Mutating a minibinder against a TatD family hydrolase

The target was a TatD family hydrolase from Actinomycetes.

Target sequence: MGETGLDYFRTGPEGMAAQERSFRRHIAIAKEHGKALVIHDREAHDDVLRVLAEEGAPETVVFHCYSGDAAMAKICAERGYYMSFAGNVTFKNAQPLRDALAVAPLDLVLVETDAPFLTPAPYRGRPNAPYLIPLTLRAMAEVKGVPEDTLATAVAANTARVFGY

Starting binder: RPKNYTITNYPDDAPGGPNVNRIATATFKDGRVATLYVSKSGIVYIDLRDPDGKPLLPAEPQANLSHLPRREIIREAREELEEFAYYAQ

The predicted pose of the binder on its target:
């Protein structure tokens, strides 16, 4: 299943309705085919959570580039949704995102580069690349209060579970 | 180190799209432009374009500041643009 979800960043009401119809169709397809649902969510947190509940979520749901707060992370945890974190978790004003990571169960945490975007500190504003993932992992391990290799092992196991490695 | 960019501020309510305000830009000496947006919900976004206006970085969420009063969100967002620009130059 490709990336789906709701993106209201530059979308008016008519476009929002069309996105919701498409999102509901993708949920149905993911359930029918037993595929992981990778969700793009920008400015639409409440609506994504509502639609997943109304349709019944597929077995595996992943929030790509998680941008919610801790309250949303608790809901995701209760429902078994995976939350993928990118380099913006390292930014000065990203404490709410770090608070969300802190409450996310370790077995639901993923990491991503979102390359070439969201370069971790201290290289913010420069093109991102996969070799910079250790910076993001280190910051995440600090937030979780676990050794870096413990976090990396957990994320690798979660990735294998989600994507079938 | 010296700043190789210039900040242009816009009114706090300047439109950037249906759900966002365009708050400021950073124009680099090499002609790249970073644009700061704040959504109506309080999320801070920054994009980056080359001198020809082609996207280098799309608008990506930098911080969720929805817990703050709007005036504080805008103030913090301007600091986000300064930090981004300082390291991107």
């Amino acid at each position: 299943m490709g990336e789906t979800g709701l993106d209201y960043f530059r979308t008016g009401p008519e476009g929002m309705a069309a996105q919701e119809r498409s999102f509901r169709r993708h949920i149905a397809i993911a359930k029918e085919h037993g595929k992981a649902l990778v969700i793009h969510d920008r400015e639409a947190h409440d609506d994504v959570l509502r639609v997943l509940a109304e349709e019944g979520a597929p077995e595996t749901v992943v929030f790509h580039c998680y941008s919610g707060d801790a309250a949303m992370a608790k809901i995701c945890a209760e429902r078994g949704y995976y939350m993928s974190f990118a380099g913006n978790v390292t930014f000065k004003n990203a404490q709410p995102l770090r608070d969300a990571l802190a409450v996310a169960p370790l077995d639901l945490v993923l990491v991503e580069t979102d390359a070439p975007f969201l370069t971790p500190a201290p290289y913010r504003g420069r093109p991102n690349a996969p070799y910079l993932i250790p910076l993001t992992l280190r910051a995440m391990a600090e937030v979780k209060g676990v050794p870096e290799d413990t976090l990396a092992t957990a994320v690798a196991a979660n990735t294998a579970r989600v994507f079938g490695y | 180190r010296p700043k190789n960019y210039t900040i242009t501020n816009y009114p706090d309510d300047a439109p950037g799209g249906p759900n966002v305000n365009r708050i400021a830009t950073a124009t680099f000496k090499d002609g790249r432009v970073a644009t700061l947006y704040v959504s109506k919900s309080g999320i801070v976004y920054i994009d980056l374009r080359d001198p020809d206006g082609k996207p280098l970085l799309p608008a990506e969420p930098q911080a969720n500041l929805s817990h703050l009063p709007r005036r504080e969100i805008i103030r913090e967002a301007r600091e986000e643009l300064e930090e981004f620009a300082y390291y991107a130059q």

Every structure and binding outcome here was computed, and none was measured in an experiment.

The first mutant combined Glu60Pro and Gln62Glu. In the binder's fifth strand, Glu60 had rested against the target's Phe117 and Leu118, near the like-charged Asp114, while Gln62 touched its Phe91 and hydrogen-bonded to Arg124. The mutant scored below the starting design, which remained the incumbent. No reliable pose emerged. Proline suits strands poorly, but either mutation could have been responsible.

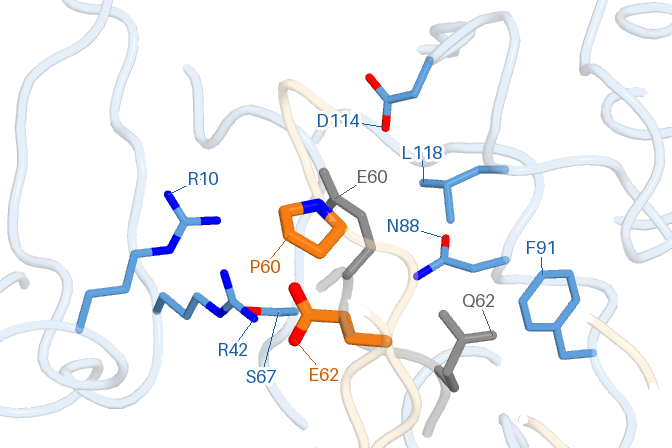
Glu60Pro and Gln62Glu near the target's Phe91, Asp114 and Leu118, with old side chains gray, new ones orange and target residues blue. Only one of the repeated predictions is pictured each time, with dashes for its possible hydrogen bonds; only those that persist from model to model count as bonds in the text.

Next came Ala59Arg with Gln62His. The loop residue Ala59 had lain against the target's Phe9, its backbone hydrogen-bonded to Arg42. This pair was predicted to bind worse, and its placement was uncertain. A long, positive side chain beside the target's Arg42 may have been unwelcome, though it was not tested alone.

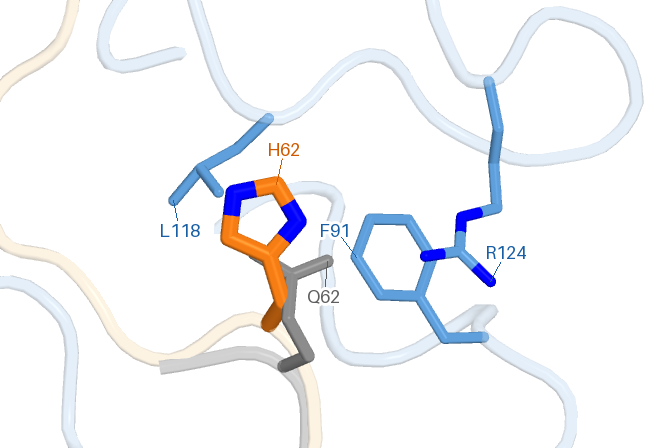
Gln62His with the target's Phe91, Leu118 and Arg124.

Leu57Met changed a loop residue that leaned on the target's Phe117. It scored above the starting design and became the incumbent. Methionine kept that contact, while the binder's Asp47 gained a salt bridge to the target's Arg10 and its Glu83 settled against Arg124. The more flexible side chain may have let the binder seat more comfortably.

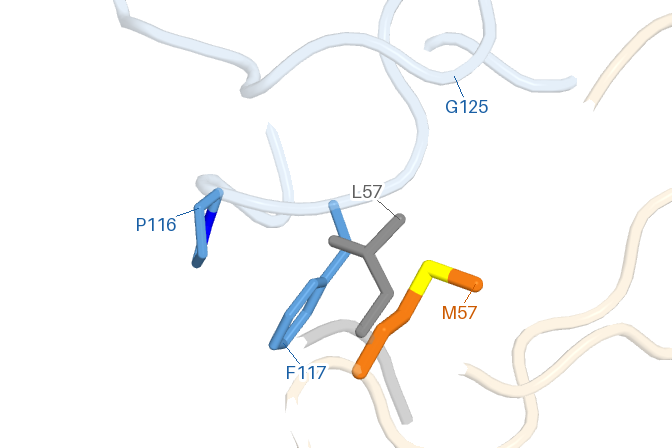
Leu57Met beside the target's Pro116, Phe117 and Gly125.

Tyr45Phe, Glu60Leu and Glu76Asn went in together. The strand residue Tyr45 had contacted the target's Phe9, Arg42 and Glu43, hydrogen-bonding to the last. Glu60 sat on the target's Phe117 and Leu118, and the helical Glu76 bonded to its Asn93. The set was expected to reduce affinity sharply and gave no trustworthy pose. Losing the tyrosine hydroxyl was one plausible cause among the three changes.

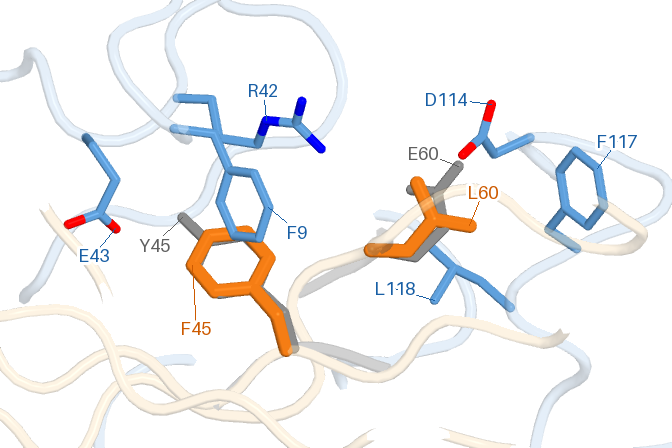
Tyr45Phe and Glu60Leu among the target's Phe9, Arg42, Glu43, Phe117 and Leu118.

Arg49Lys altered a strand residue whose positive charge lay close to the target's Arg10. It scored level with the incumbent and was not kept. The lysine made no lasting target contact, suggesting that the original repulsion had cost little.

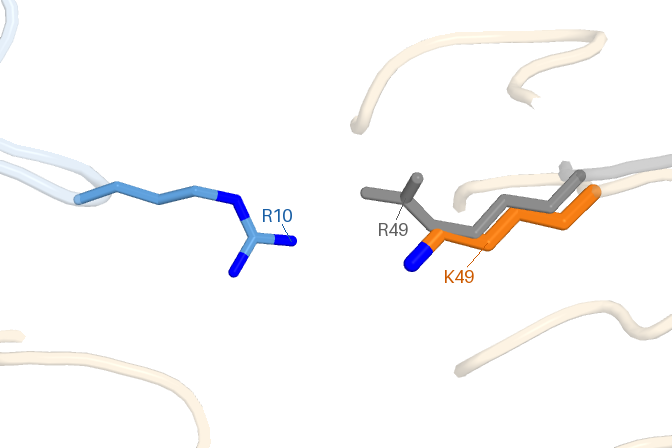
Arg49Lys and the target's Arg10.

Gln62Glu then appeared alone, replacing the amide that touched the target's Phe91 and bonded to Arg124. Predicted binding was worse, and the complex could not be modelled with confidence. An acid near an arginine looks attractive on paper, and no contacts were available to explain the result. Perhaps a charge was costly so close to the target's aromatic ring.

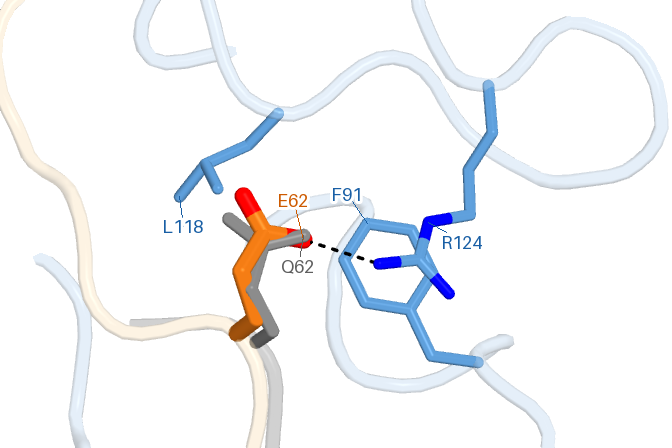
Gln62Glu near the target's Phe91, Leu118 and Arg124.

Pro18Thr and Pro61Trp replaced two prolines. Pro18, in a loop, had rested on the target's Arg10 and Thr11, and Pro61, in the fifth strand, made only a backbone hydrogen bond to its Asn88. This mutant was predicted to bind far better and took over as incumbent. Thr18 kept the old contacts and added a hydrogen bond to the target's Arg10 backbone, while Trp61 spread across its Asn88, Ala94 and Leu97. The binder's Gly16 also bonded to the target's Arg10, and Asn64 paired backbones with its Asn93, although the Asp47 salt bridge disappeared. The indole probably filled space that proline had left empty, but the credit belonged to the pair.

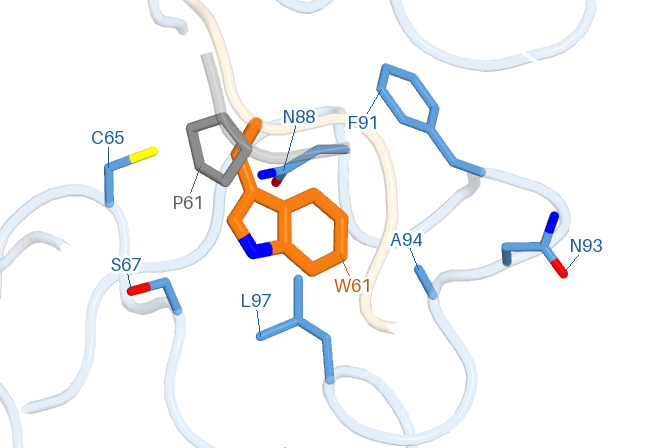
Pro61Trp amid the target's Asn88, Phe91, Ala94 and Leu97.

Leu56Phe enlarged a loop residue that only grazed the target's Phe117. The result scored far below the incumbent. Phe56 reached the target's Pro127, and the binder's Trp61 picked up Ser67. Those added contacts did not explain the drop, though the ring may have strained the loop carrying Met57.

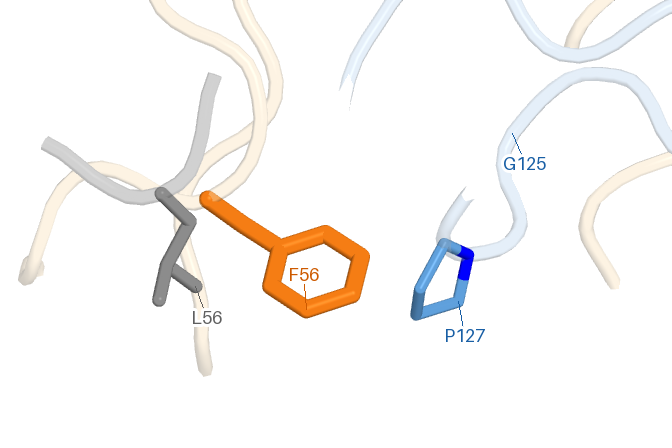
Leu56Phe beside the target's Gly125 and Pro127.

Ile43Asn came with Trp61Thr. The binder's Ile43, in a strand, had touched the target's Glu43, and Trp61 covered its Asn88, Ala94 and Leu97. Together they were expected to reduce affinity greatly. Asn43 gained a hydrogen bond to the target's Glu43, but Thr61 offered only a backbone bond to Asn88, and the binder's Asn64 lost its hold on the target's Asn93 and Pro96. Threonine was probably too small to stand in for the indole.

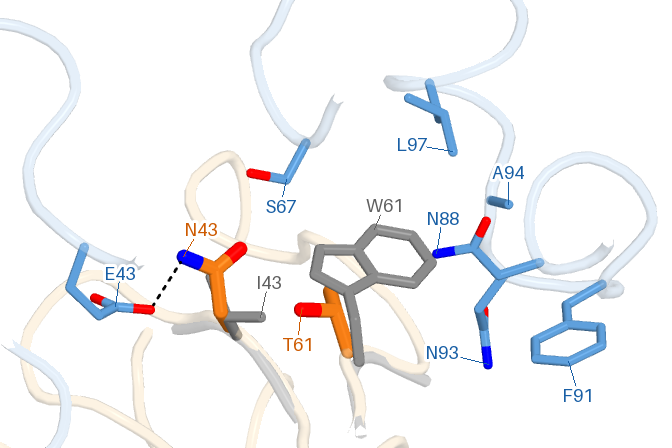
Ile43Asn and Trp61Thr with the target's Glu43, Asn88, Ala94 and Leu97.

Ser39Ala and Asn64Glu changed two strand positions. Ser39 had hydrogen-bonded to the target's Glu43, while Asn64 paired backbones with its Asn93 and touched Pro96. This mutant scored below the incumbent. Glu64 preserved both contacts, but Ala39 hardly reached the target's Glu43, and the binder's Thr18 lost its bond to Arg10. The missing serine hydroxyl seemed the likelier cause, without being isolated.

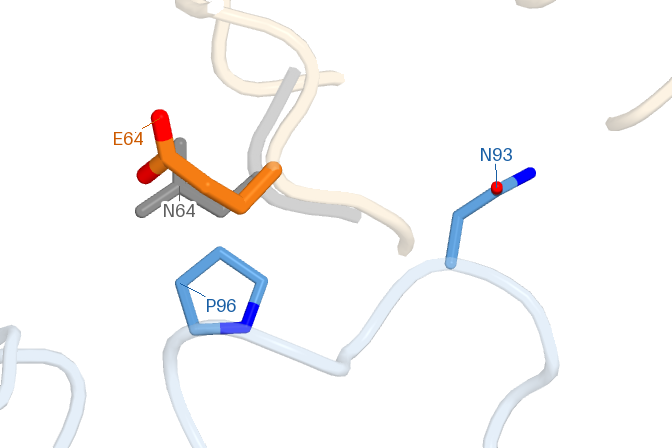
Asn64Glu next to the target's Asn93 and Pro96.

Asn19Phe, Asn64Phe and Glu80Ala replaced three polar residues. The loop residue Asn19 had bonded to the backbone of the target's Tyr8 and Thr11, Asn64 lay along its Asn93 and Pro96, and the helical Glu80 bonded to Asn93 and formed a salt bridge with Arg124. Much worse binding was predicted, with no dependable pose. The new side chains could not make hydrogen bonds, which plausibly loosened several anchors at once.

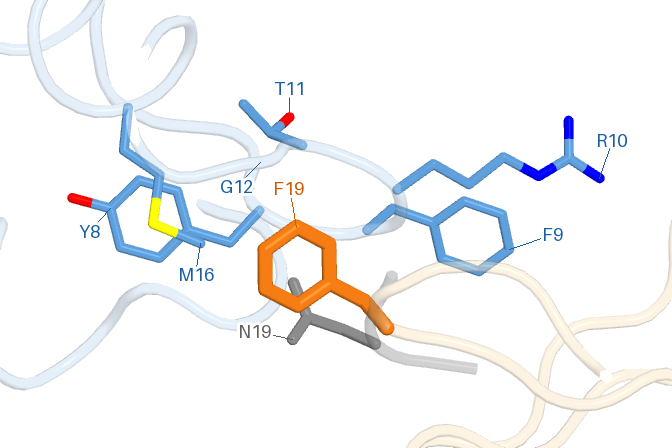
Asn19Phe, laid onto the earlier design's pose, near the target's Tyr8, Phe9 and Thr11.

Another mutant carried Arg1Phe, Gln62His and Glu76Phe. The binder's Arg1 had sat near the target's like-charged Arg126, Gln62 bonded to its Arg124, and Glu76 engaged Lys92 and Asn93. It scored well below the incumbent, and its position on the target was unresolved. Putting a hydrophobic ring in place of a salt bridge and hydrogen bond at position 76 could have outweighed any relief from repulsion.

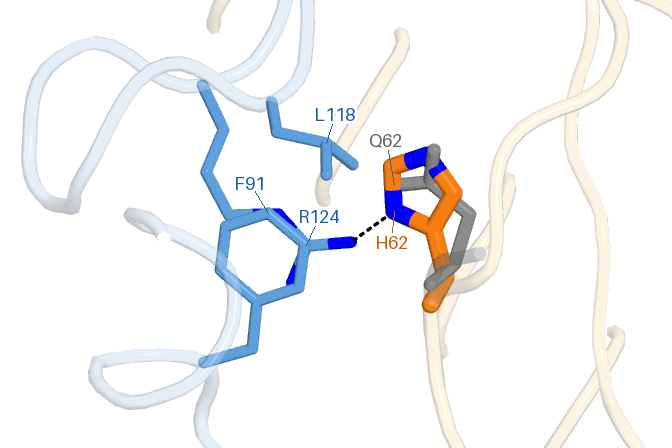
Gln62His alongside the target's Phe91, Leu118 and Arg124.

Glu80Lys reversed the charge of the helix residue that held the target's Asn93 and Arg124. This single mutation was expected to reduce affinity severely. The binder adopted a different pose, with Lys80 against the target's Pro130. Repulsion from the target's Arg124 and nearby Lys92 probably disfavored the original arrangement.

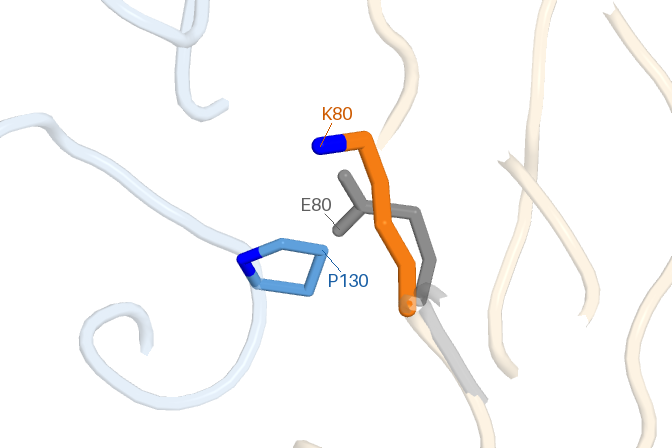
Glu80Lys by the target's Pro130, with the old binder laid onto the new pose.

Asn19Met, Ile43Gly and Glu60Tyr followed. Asn19 had bonded to the backbone of the target's Tyr8 and Thr11, Ile43 touched its Glu43, and Glu60 lay on Phe117 near Asp114. The combination scored far below the incumbent. Tyr60 hydrogen-bonded to the target's Asp114 and contacted Phe117 and Leu118, but Met19 and Gly43 only brushed the target, and the binder's Gly16 and Thr18 lost their bonds to Arg10. Any local gain from tyrosine was apparently swamped by losses elsewhere.

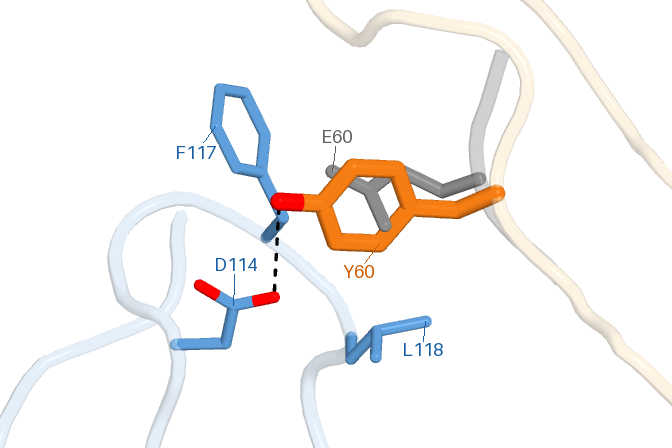
Glu60Tyr against the target's Asp114, Phe117 and Leu118.

Glu60Tyr was also combined with Asn19Trp and Met57Ile. Met57 and Glu60 had both rested on the target's Phe117, while Asn19 held the backbone of its Tyr8 and Thr11. This mutant was predicted to bind far worse, and no convincing pose was found. Losing the small amide at position 19 was again a suspect, although tyrosine or the branched isoleucine could also have hurt.

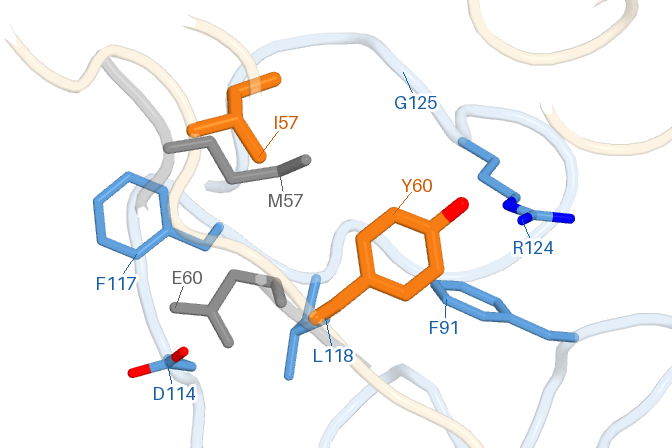
Met57Ile and Glu60Tyr, laid onto the earlier design's pose, near the target's Asp114, Phe117 and Leu118.

Tyr37Trp was paired with Trp61Asn. The strand residue Tyr37 had contacted the target's Phe9 and Arg10, hydrogen-bonding to the latter, and Trp61 covered its Asn88, Ala94 and Leu97. A large loss of affinity was expected from this pair. Trp37 kept the packing without the hydrogen bond, and Asn61, like proline and threonine before it, made only the backbone bond to the target's Asn88. That pattern suggested a need for bulk at position 61.

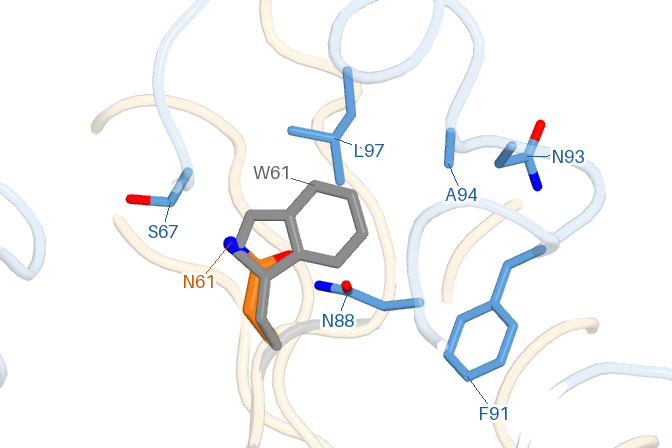
Trp61Asn among the target's Asn88, Phe91, Ala94 and Leu97.

Gln62His returned with Tyr86Arg and Ala88Thr. Gln62 had bonded to the target's Arg124. In the binder's helix, Tyr86 had no stable target contact and Ala88 touched the target's Gly125. The trio was expected to enhance affinity and became the incumbent. His62 kept the hydrogen bond, while neither Arg86 nor Thr88 held the target. Between them, the binder's Tyr87 gained a hydrogen bond to the target's Arg124 and packed against it and Gly125, although Glu80 lost its salt bridge and Trp61 left Leu97. A reseated helix may explain the gain. Histidine at 62 had also appeared in two lower-scoring mutants, so its effect alone remained unknown.

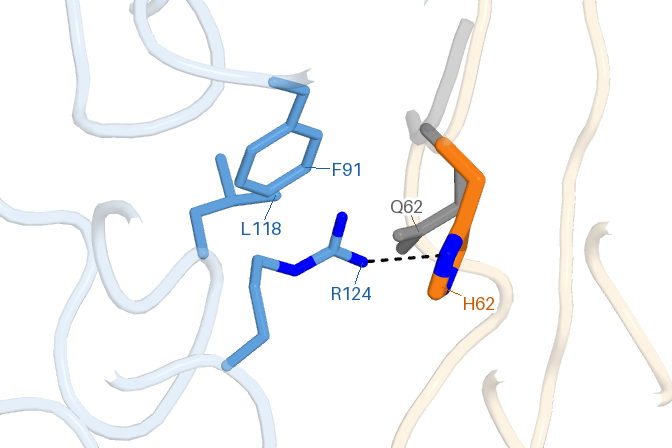
Gln62His shown with the target's Phe91, Leu118 and Arg124.

That mutant was the best overall, predicted to bind far better than the start and with a confidently modelled interface. It carried Pro18Thr, Leu57Met, Pro61Trp, Gln62His, Tyr86Arg and Ala88Thr.

Final binder: RPKNYTITNYPDDAPGGTNVNRIATATFKDGRVATLYVSKSGIVYIDLRDPDGKPLMPAEWHANLSHLPRREIIREAREELEEFARYTQ

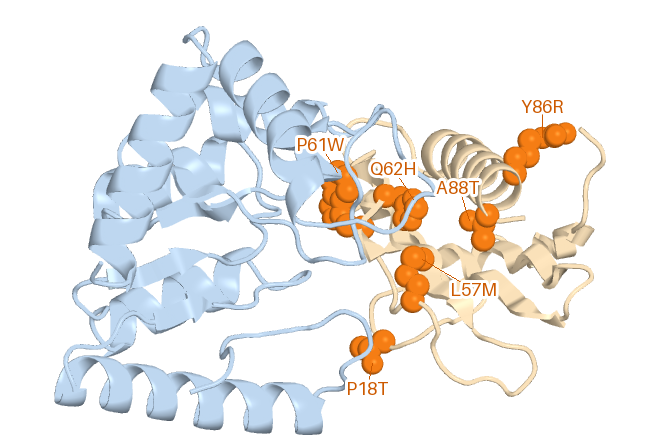
The whole final complex, with the target pale blue, the binder pale orange and side chains that differ from the start as orange spheres.

The predictions favored a binder with a large aromatic at position 61, covering the target's Asn88, Phe91 and Ala94, and a flexible methionine at 57 against its Phe117. They favored small hydrogen-bonding residues, Thr18 and Asn19, along the backbone of the target's Tyr8 to Gly12 loop. Hydroxyls featured too, with the binder's Tyr37 bonding to the target's Arg10, and Ser39, Ser41 and Tyr45 to its Glu43. The target's Arg124 was met by His62 and Tyr87, and its Lys92 and Asn93 by the binder's acidic Glu83 and Glu80 and the backbone of residue 64.

The clearest things to avoid, each tested alone, were lysine at binder position 80, phenylalanine at 56 and glutamate at 62. Small residues at 61, hydrophobic ones at 19 and loss of the hydroxyls at 37, 39 or 45 also accompanied weaker predicted binding, but only alongside other mutations.